Minibinder substitutions against a Telopea NAC domain protein

The site on NAC domain-containing protein 1-like from Telopea speciosissima posed a mixed chemical problem: aromatic and aliphatic side chains lay among charged ones, so a binder had to cover greasy surface while accommodating polar groups. All structures and outcomes here were predictions, with no affinity measurements behind them.

Target sequence: MSILHLEPGFEFIPTDTELLQFLKDKILGHLDQLTSGFIPDHINPYGYDPIRLPKGNHFNRTNQAYFFTHKNQNRTLKNGFWRKASTLPEEINSAGKILGLKEQFDFFWLIGNETVETSWTMREYNVNPAIFSDDEREAIGNEMESCIVCAIQYKKVSFFSCGEESDAAADMEEEIEAGMTHPKQLRRSKRIQERLASHPPQR

Starting minibinder, 72 residues: MTKEVYKEQFNRLEKELGEEQRISIEELLIALVNFLESGSEEQLKEYNDIFENLFTEEEQEKIKAVISEVLQ

Modelled complex:
């Protein structure tokens, strides 16, 4: 098994649009090897409490982990459950067309008969079937409707103080400098820049 | 363990260990909840593995001071 190599100061921080494009590419069997390394397809995120979920080294730096999986209506676990954060999914638009939908969930521990709010969130992404050509839809059948990307995030805000939403893509500023060519999903981390500015390392 | 006790222990541990240890504290306390509900040797082993592997000796001493009241 190869260990993924990143140039110093760069992290895997895909946007909503990029995640949906990756999902399209995955369904079509065309996903590049670099991206496949950051979004495993053999781990079921619905089968683990978020603290037990295998999340990879990039989680330690970004508080984000991504998984290709299939739609699952059972969001209940031994120690807790995922609950919808809103009533309607969000449409993700690009260049005047709907690429897909994003739906957000918050995790709660069940301790005794009581629920405890946590800082764990989940985002489910599915593609709009209309982004496939008729030939592509004929070739892939029902799999385009069942395959999803699941993004697990730990928000920095204390889970006992307030419920402010935080999106890691929104929390990470991208700097594009010096004409260096990197895949778009790889971005300079705000956390790494803070370390380079002489702040003590975190963790 | 009740919700109130869980929150109290989490807040005390976060204060002692720092914000960077929130996930480790969460993992420890959920393992503790599981042990207290079951009493099983398997759950105690899981708790002990987390305690030993995720925390330094200094952190372990602070955890002992905070948790001892719950473990009675």
């Amino acid at each position: 098994m190869s260990i993924l190599h990143l140039e110093p100061g760069f992290e895997f921080i895909p946007t909503d649009t990029e995640l949906l494009q990756f999902l399209k590419d995955k369904i079509l069997g065309h996903l590049d090897q670099l991206t496949s390394g950051f979004i495993p397809d053999h781990i079921n995120p619905y089968g683990y409490d978020p603290i037990r979920l295998p999340k990879g080294n990039h989680f330690n730096r970004t508080n984000q982990a991504y998984f290709f999986t299939h739609k699952n209506q059972n969001r209940t676990l031994k120690n807790g459950f995922w609950r919808k954060a809103s009533t309607l999914p969000e449409e993700i638009n690009s260049a005047g067309k709907i690429l897909g939908l994003k739906e957000q969930f918050d995790f709660f521990w069940l301790i005794g008969n009581e629920t405890v709010e946590t800082s764990w969130t989940m985002r489910e992404y599915n593609v709009n079937p209309a982004i496939f050509s008729d030939d592509e839809r004929e070739a892939i059948g029902n799999e385009m409707e069942s395959c999803i990307v699941c993004a697990i995030q730990y928000k920095k805000v204390s889970f006992f103080s307030c419920g402010e939403e935080s999106d890691a893509a929104a929390d990470m500023e991208e700097e594009i400098e010096a004409g260096m060519t990197h895949p778009k999903q790889l971005r300079r981390s705000k956390r790494i820049q803070e370390r380079l500015a002489s702040h003590p390392p975190q963790r | 363990m009740t919700k109130e006790v869980y929150k109290e222990q989490f807040n005390r541990l976060e204060k002692e260990l720092g914000e960077e240890q929130r996930i480790s504290i969460e993992e420890l306390l959920i393992a503790l909840v599981n042990f207290l509900e079951s009493g099983s040797e398997e759950q105690l082993k899981e708790y002990n593995d987390i305690f030993e592997n995720l925390f330094t000796e200094e952190e372990q001493e602070k955890i002992k001071a905070v948790i001892s009241e719950v473990l009675q």

Each design was made by substitution in the template, meaning the best binder so far. Residues belong to the binder unless marked as the target's.

1. Arginine in place of Lys7, tyrosine in place of both Phe10 and Arg22, and aspartate in place of Glu46 ranked far worse. Lys7 and Phe10 had rested against target Phe160 and Arg22 against target Tyr154, while Glu46 had paired with target Arg52. No reliable pose emerged, and the loss could not be assigned to one substitution.

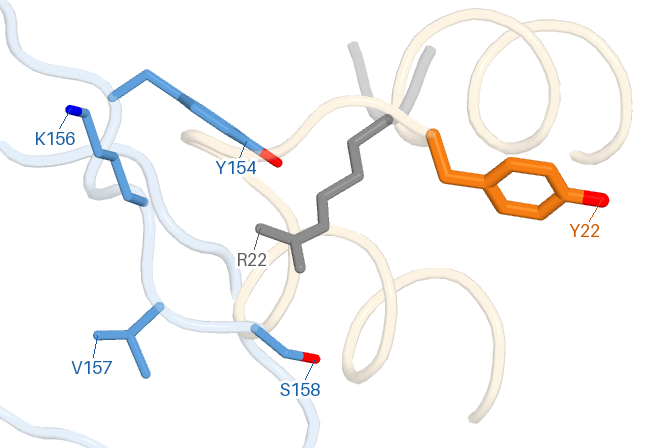
Tyrosine (orange) in place of Arg22 (gray), overlaid on the template's pose, with target Tyr154, Lys156, Val157 and Ser158 (blue). These views use one predicted model apiece and draw its polar contacts as dashes; only those that persist from model to model count as bonds in the text.

2. Phenylalanine in place of Met1 was expected to hurt. The terminal methionine had grazed target Ile111 and Gly112; the ring grazed only Ile111, and the binder shifted. Such marginal contacts did not explain the decline.

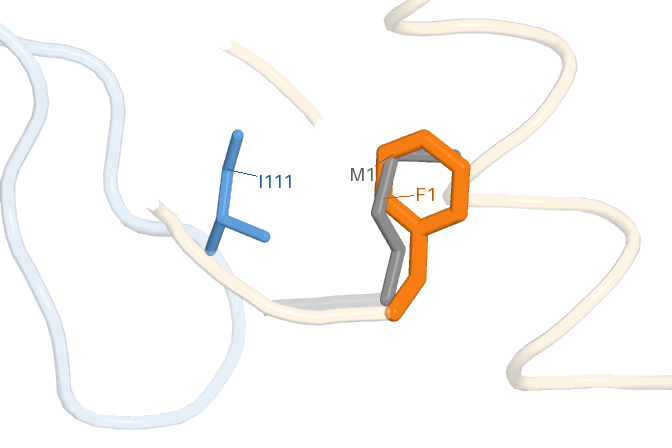
Phenylalanine in place of Met1, beside target Ile111.

3. With isoleucine in place of Tyr6, the modelled interface deteriorated sharply. This helix 1 tyrosine had lain against target Ile111 and Val116, and without it the binder could not be placed with confidence. A shorter, branched side chain probably could not cover that hydrophobic strand surface as the ring had.

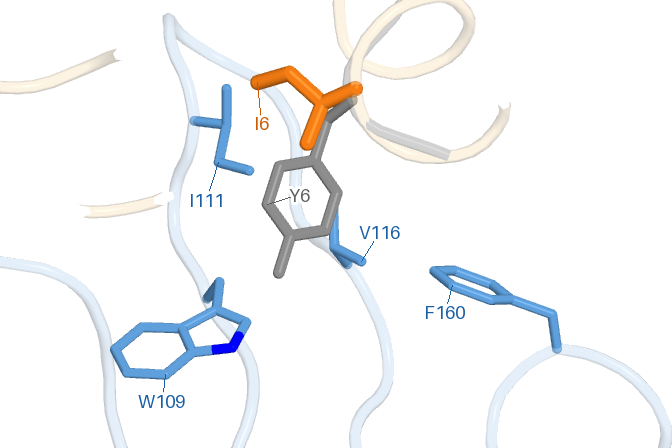
Isoleucine in place of Tyr6, with target Trp109, Ile111, Val116 and Phe160.

4. Glutamate in place of Lys64 ranked better and entered the template. The helix 4 lysine had made no lasting contact, whereas glutamate, in a shifted pose, lay against target Arg188 and Ile192. A negative charge plausibly suited this arginine-rich target helix better than a positive one.

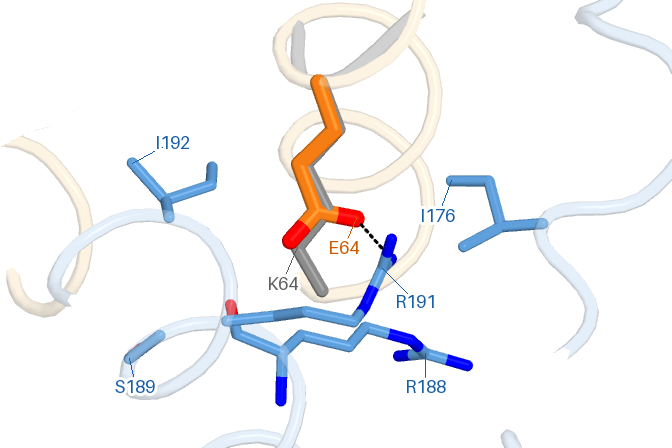
Glutamate in place of Lys64, near target Arg188, Arg191 and Ile192.

5. Threonine in place of Glu14 and tryptophan in place of Ser68 were expected to hurt considerably. The old residues had brushed target Ser158 and Arg195, respectively; neither replacement held a contact, and the pose moved. These small losses left the size of the drop unexplained.

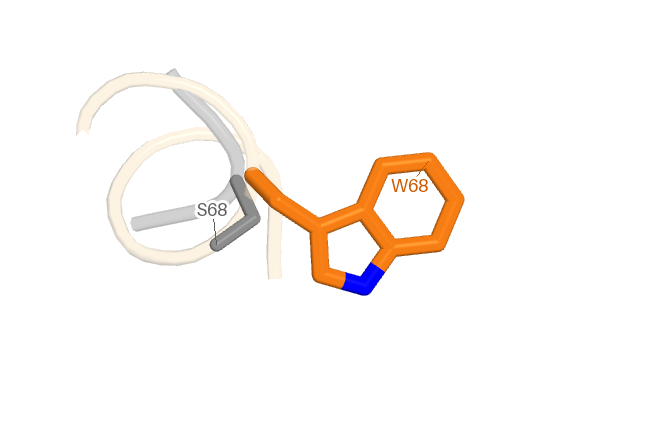
Tryptophan in place of Ser68, with no target residue near enough to draw.

6. A design with glutamate in place of Asn11, glutamine in place of Leu44, phenylalanine in place of Tyr47 and lysine in place of Glu64 ranked far worse. Asn11 had hydrogen-bonded to the backbone of target Phe160, and Leu44 and Tyr47 in helix 3 had covered target Leu196. No dependable pose remained. Reversing design 4 probably contributed, as may putting a polar glutamine against the target leucine.

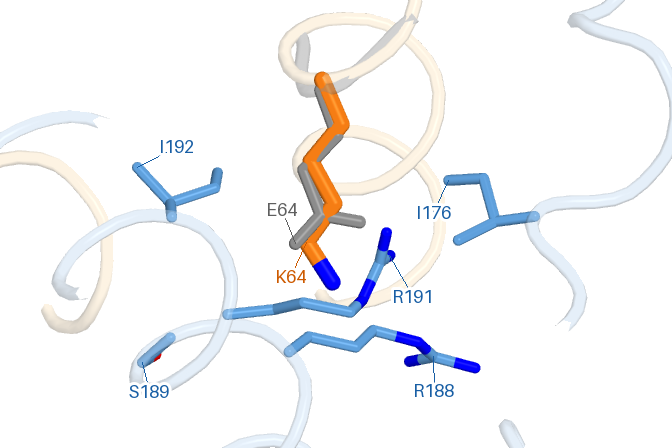
Lysine in place of Glu64, with target Arg188, Arg191 and Ile192.

7. Alanine in place of both Arg22 and Ser68, tyrosine in place of Glu27 and aspartate in place of Glu37 left the ranking about level. Ala22 lost a hydrogen bond to the backbone of target Lys156, while Tyr27 kept contact with target Ile51 and added target Arg52. Positions 37 and 68 stayed peripheral. Elsewhere, the shifted binder gained polar contacts but lost packing against target Phe59 and Phe160, so the changes may have cancelled. The template was kept.

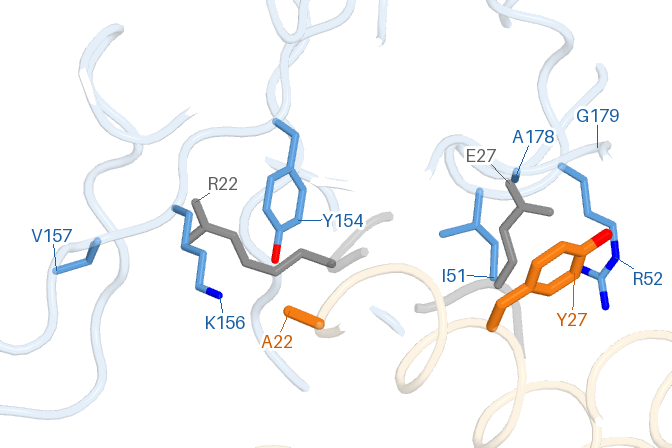
Tyrosine in place of Glu27 and alanine in place of Arg22, with target Ile51, Arg52, Tyr154 and Lys156.

8. With tryptophan in place of Glu27 and aspartate in place of Glu37, the modelled interface improved, and both were carried forward. Position 27 in helix 2 still met target Ile51, for which an indole was plausibly a better partner than a carboxylate. Asp37 gave up faint contacts with target Gly112 and Arg203. As the pose adjusted, Glu52 reached target Arg188 and Ile30 left target Ile51. Neither substitution was tested alone.

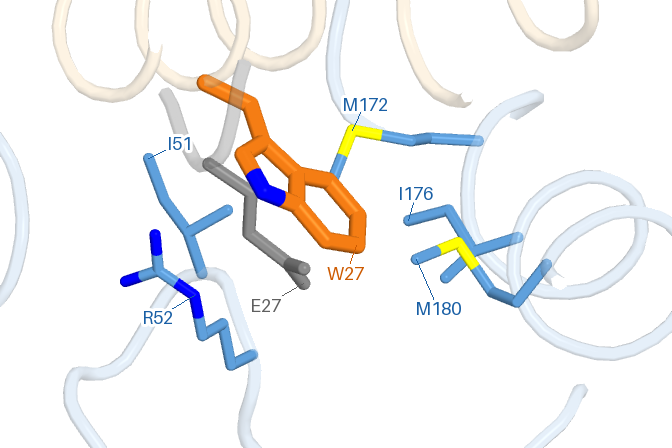
Tryptophan in place of Glu27, with target Ile51, Arg52, Met172, Ile176 and Met180.

9. Leucine in place of Lys7 and histidine in place of Asn48 made little difference to the ranking and were not retained. Leu7 exchanged a salt bridge to target Glu117 for a glancing contact with target Val116, and His48 lost a light touch on target Gln193. Other contacts also went, including a salt bridge from Glu64 to target Arg191. Why these losses cost so little was unclear.

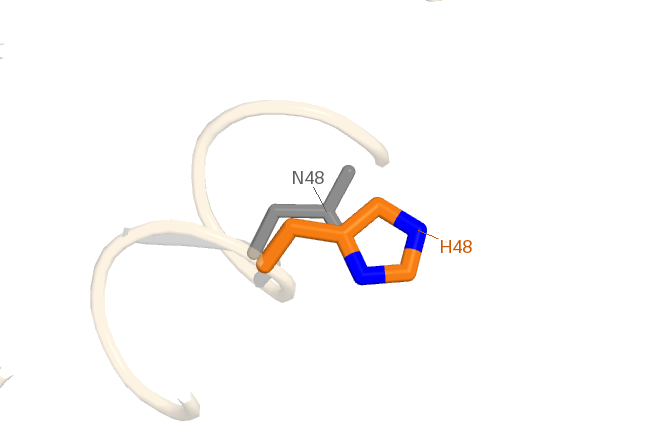
Histidine in place of Asn48, with no target residue within drawing range.

10. Aspartate in place of Phe10 and alanine in place of Glu26 ranked far worse. Phe10 had no stable target contact in this template, but Glu26 had lain against target Ile51 and hydrogen-bonded to target Trp109 and Trp120. Alanine's side chain could not accept bonds from indole NH groups, a likely reason that no credible pose was found, although Asp10 might also have disturbed the binder's fold.

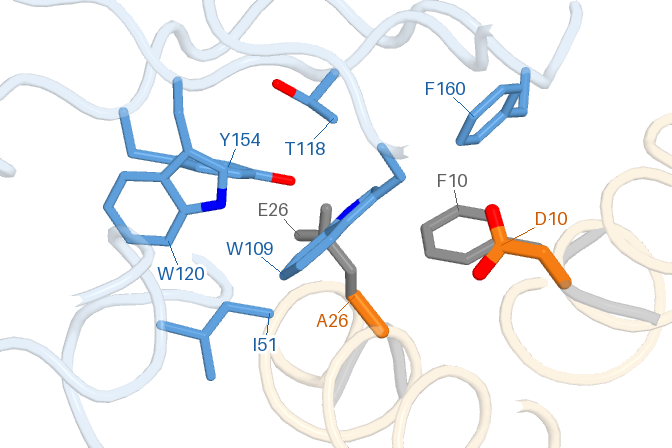
Alanine in place of Glu26 and aspartate in place of Phe10, with target Ile51, Trp109, Trp120 and Phe160.

11. Lysine in place of Glu14, phenylalanine in place of Glu26 and glutamine in place of both Glu64 and Ser68 were expected to hurt badly. Positions 14 and 68 had offered little contact, but the other substitutions removed the carboxylates that had engaged target Trp109, Trp120 and Arg191. The new pose was uncertain. Losing Glu26 was again a plausible cause, though not an isolated one.

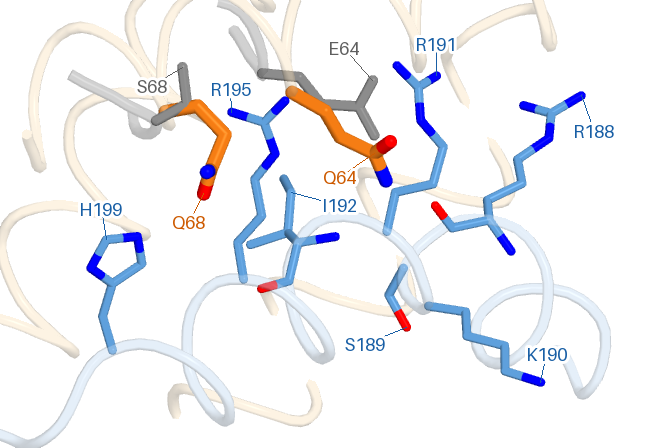
Glutamine in place of Glu64 and Ser68, with target Arg188, Arg191, Ile192 and Arg195.

12. Alanine in place of Asn11, glutamate in place of Asn34, aspartate in place of Glu61 and lysine in place of Ala65 were expected to help, and this design became the template. Asn34 had only skimmed target Arg52 and Asn79; Glu34 formed a salt bridge with the first and a hydrogen bond with the second. Asp61 just reached target Arg188, positions 11 and 65 still lacked steady contacts, and in the shifted pose Asn48 hydrogen-bonded to target Gln193. Glu34 offered the clearest chemical explanation, but the gain belonged to the set.

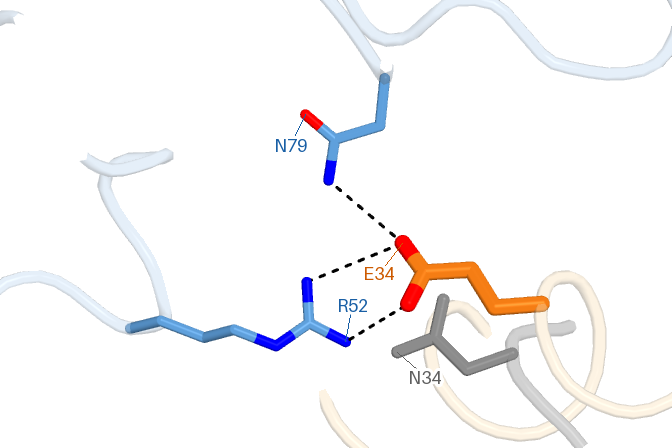
Glutamate in place of Asn34, with target Arg52 and Asn79.

13. Alanine in place of Gly39 made the modelled interface deteriorate severely. The glycine, in the loop between helices 2 and 3, had lightly touched target Pro201; the variant had no trustworthy pose. Even a methyl group may have crowded the loop or restricted its backbone.

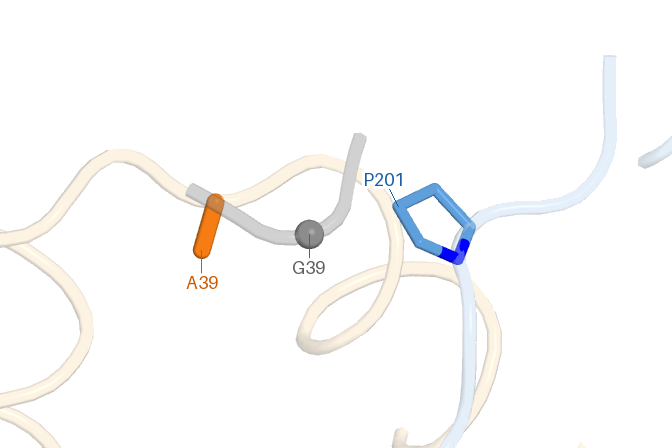
Alanine in place of Gly39, beside target Pro201.

14. Leucine in place of Gly39 ranked far worse too. With the binder's placement unresolved, no new contact with target Pro201 could be established. Similar results from small and large side chains suggested that the turn needed glycine's backbone freedom or compactness.

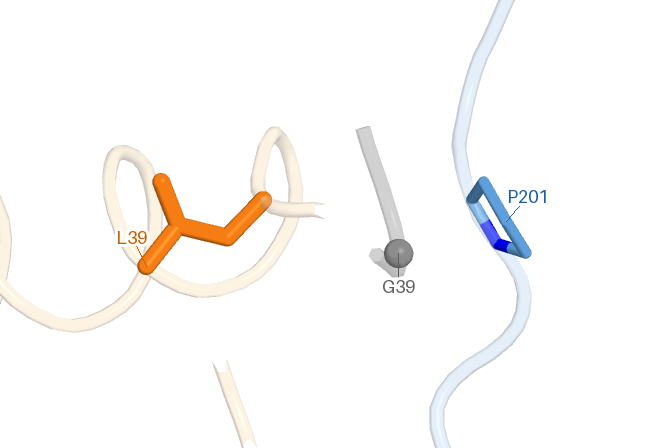
Leucine in place of Gly39, beside target Pro201.

15. With lysine in place of Glu34, alanine in place of Glu46, tyrosine in place of Asn53 and glutamine in place of Asp61, the modelled interface deteriorated greatly. Both salt bridges to target Arg52 vanished, and the binder adopted a different pose. Lys34 grazed target Glu117, Ala46 met target Ile111 and Glu114, and Gln61 held no contact. Position 53, previously peripheral, hydrogen-bonded to target Asp49, Arg52 and Asn79, which apparently did not compensate for the lost charge pairing.

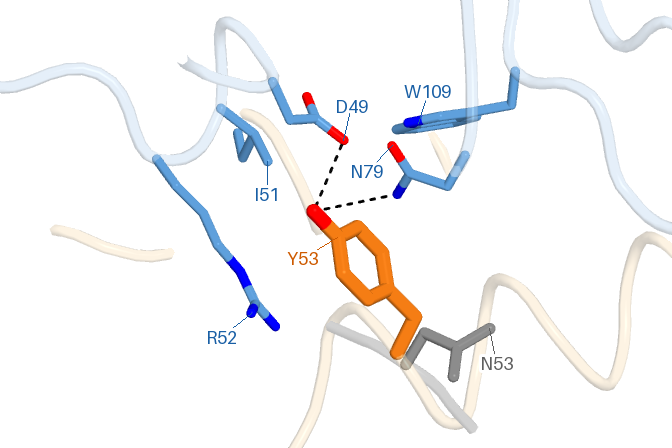
Tyrosine in place of Asn53, with target Asp49, Arg52 and Asn79.

Design 12 was the best overall, ranking far better than the start, with a confidently predicted interface. It carried Ala11, Trp27, Glu34, Asp37, Asp61, Glu64 and Lys65.

Final sequence: MTKEVYKEQFARLEKELGEEQRISIEWLLIALVEFLDSGSEEQLKEYNDIFENLFTEEEQDKIEKVISEVLQ

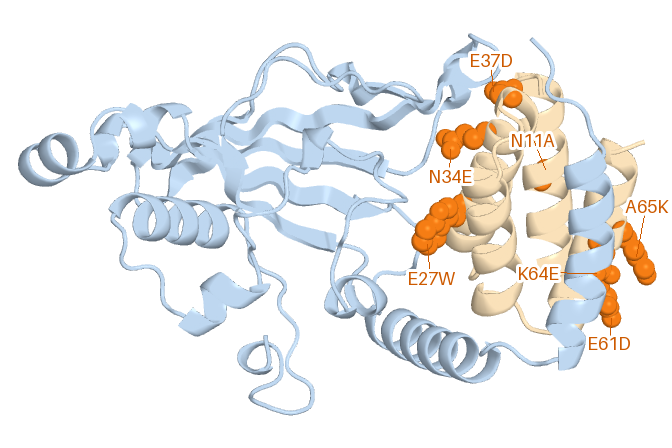
The final complex, with the target pale blue, the binder pale orange and side chains differing from the start as orange spheres.

The predictions favored a binder that covered two hydrophobic regions. Around the target's strands, aromatic Tyr6 and aliphatic Val33 met target Ile111, Ile23 and Ile30 met target Trp120 and Trp109, respectively, and Trp27 lay on target Ile51 in a loop. Along the target helix bearing Ile192 and Leu196, the cover came from binder Leu32, Phe35, Leu44, Tyr47, Ile67 and Leu71.

They also favored well-placed acids: Glu26 at the two target tryptophans, Glu34 and Glu46 at target Arg52, and glutamate over lysine at position 64. They argued against swapping the Tyr6 ring for isoleucine, putting phenylalanine at position 1 or giving Gly39 a side chain, and, on evidence from combined substitutions only, against removing the acids at positions 26, 34 and 46.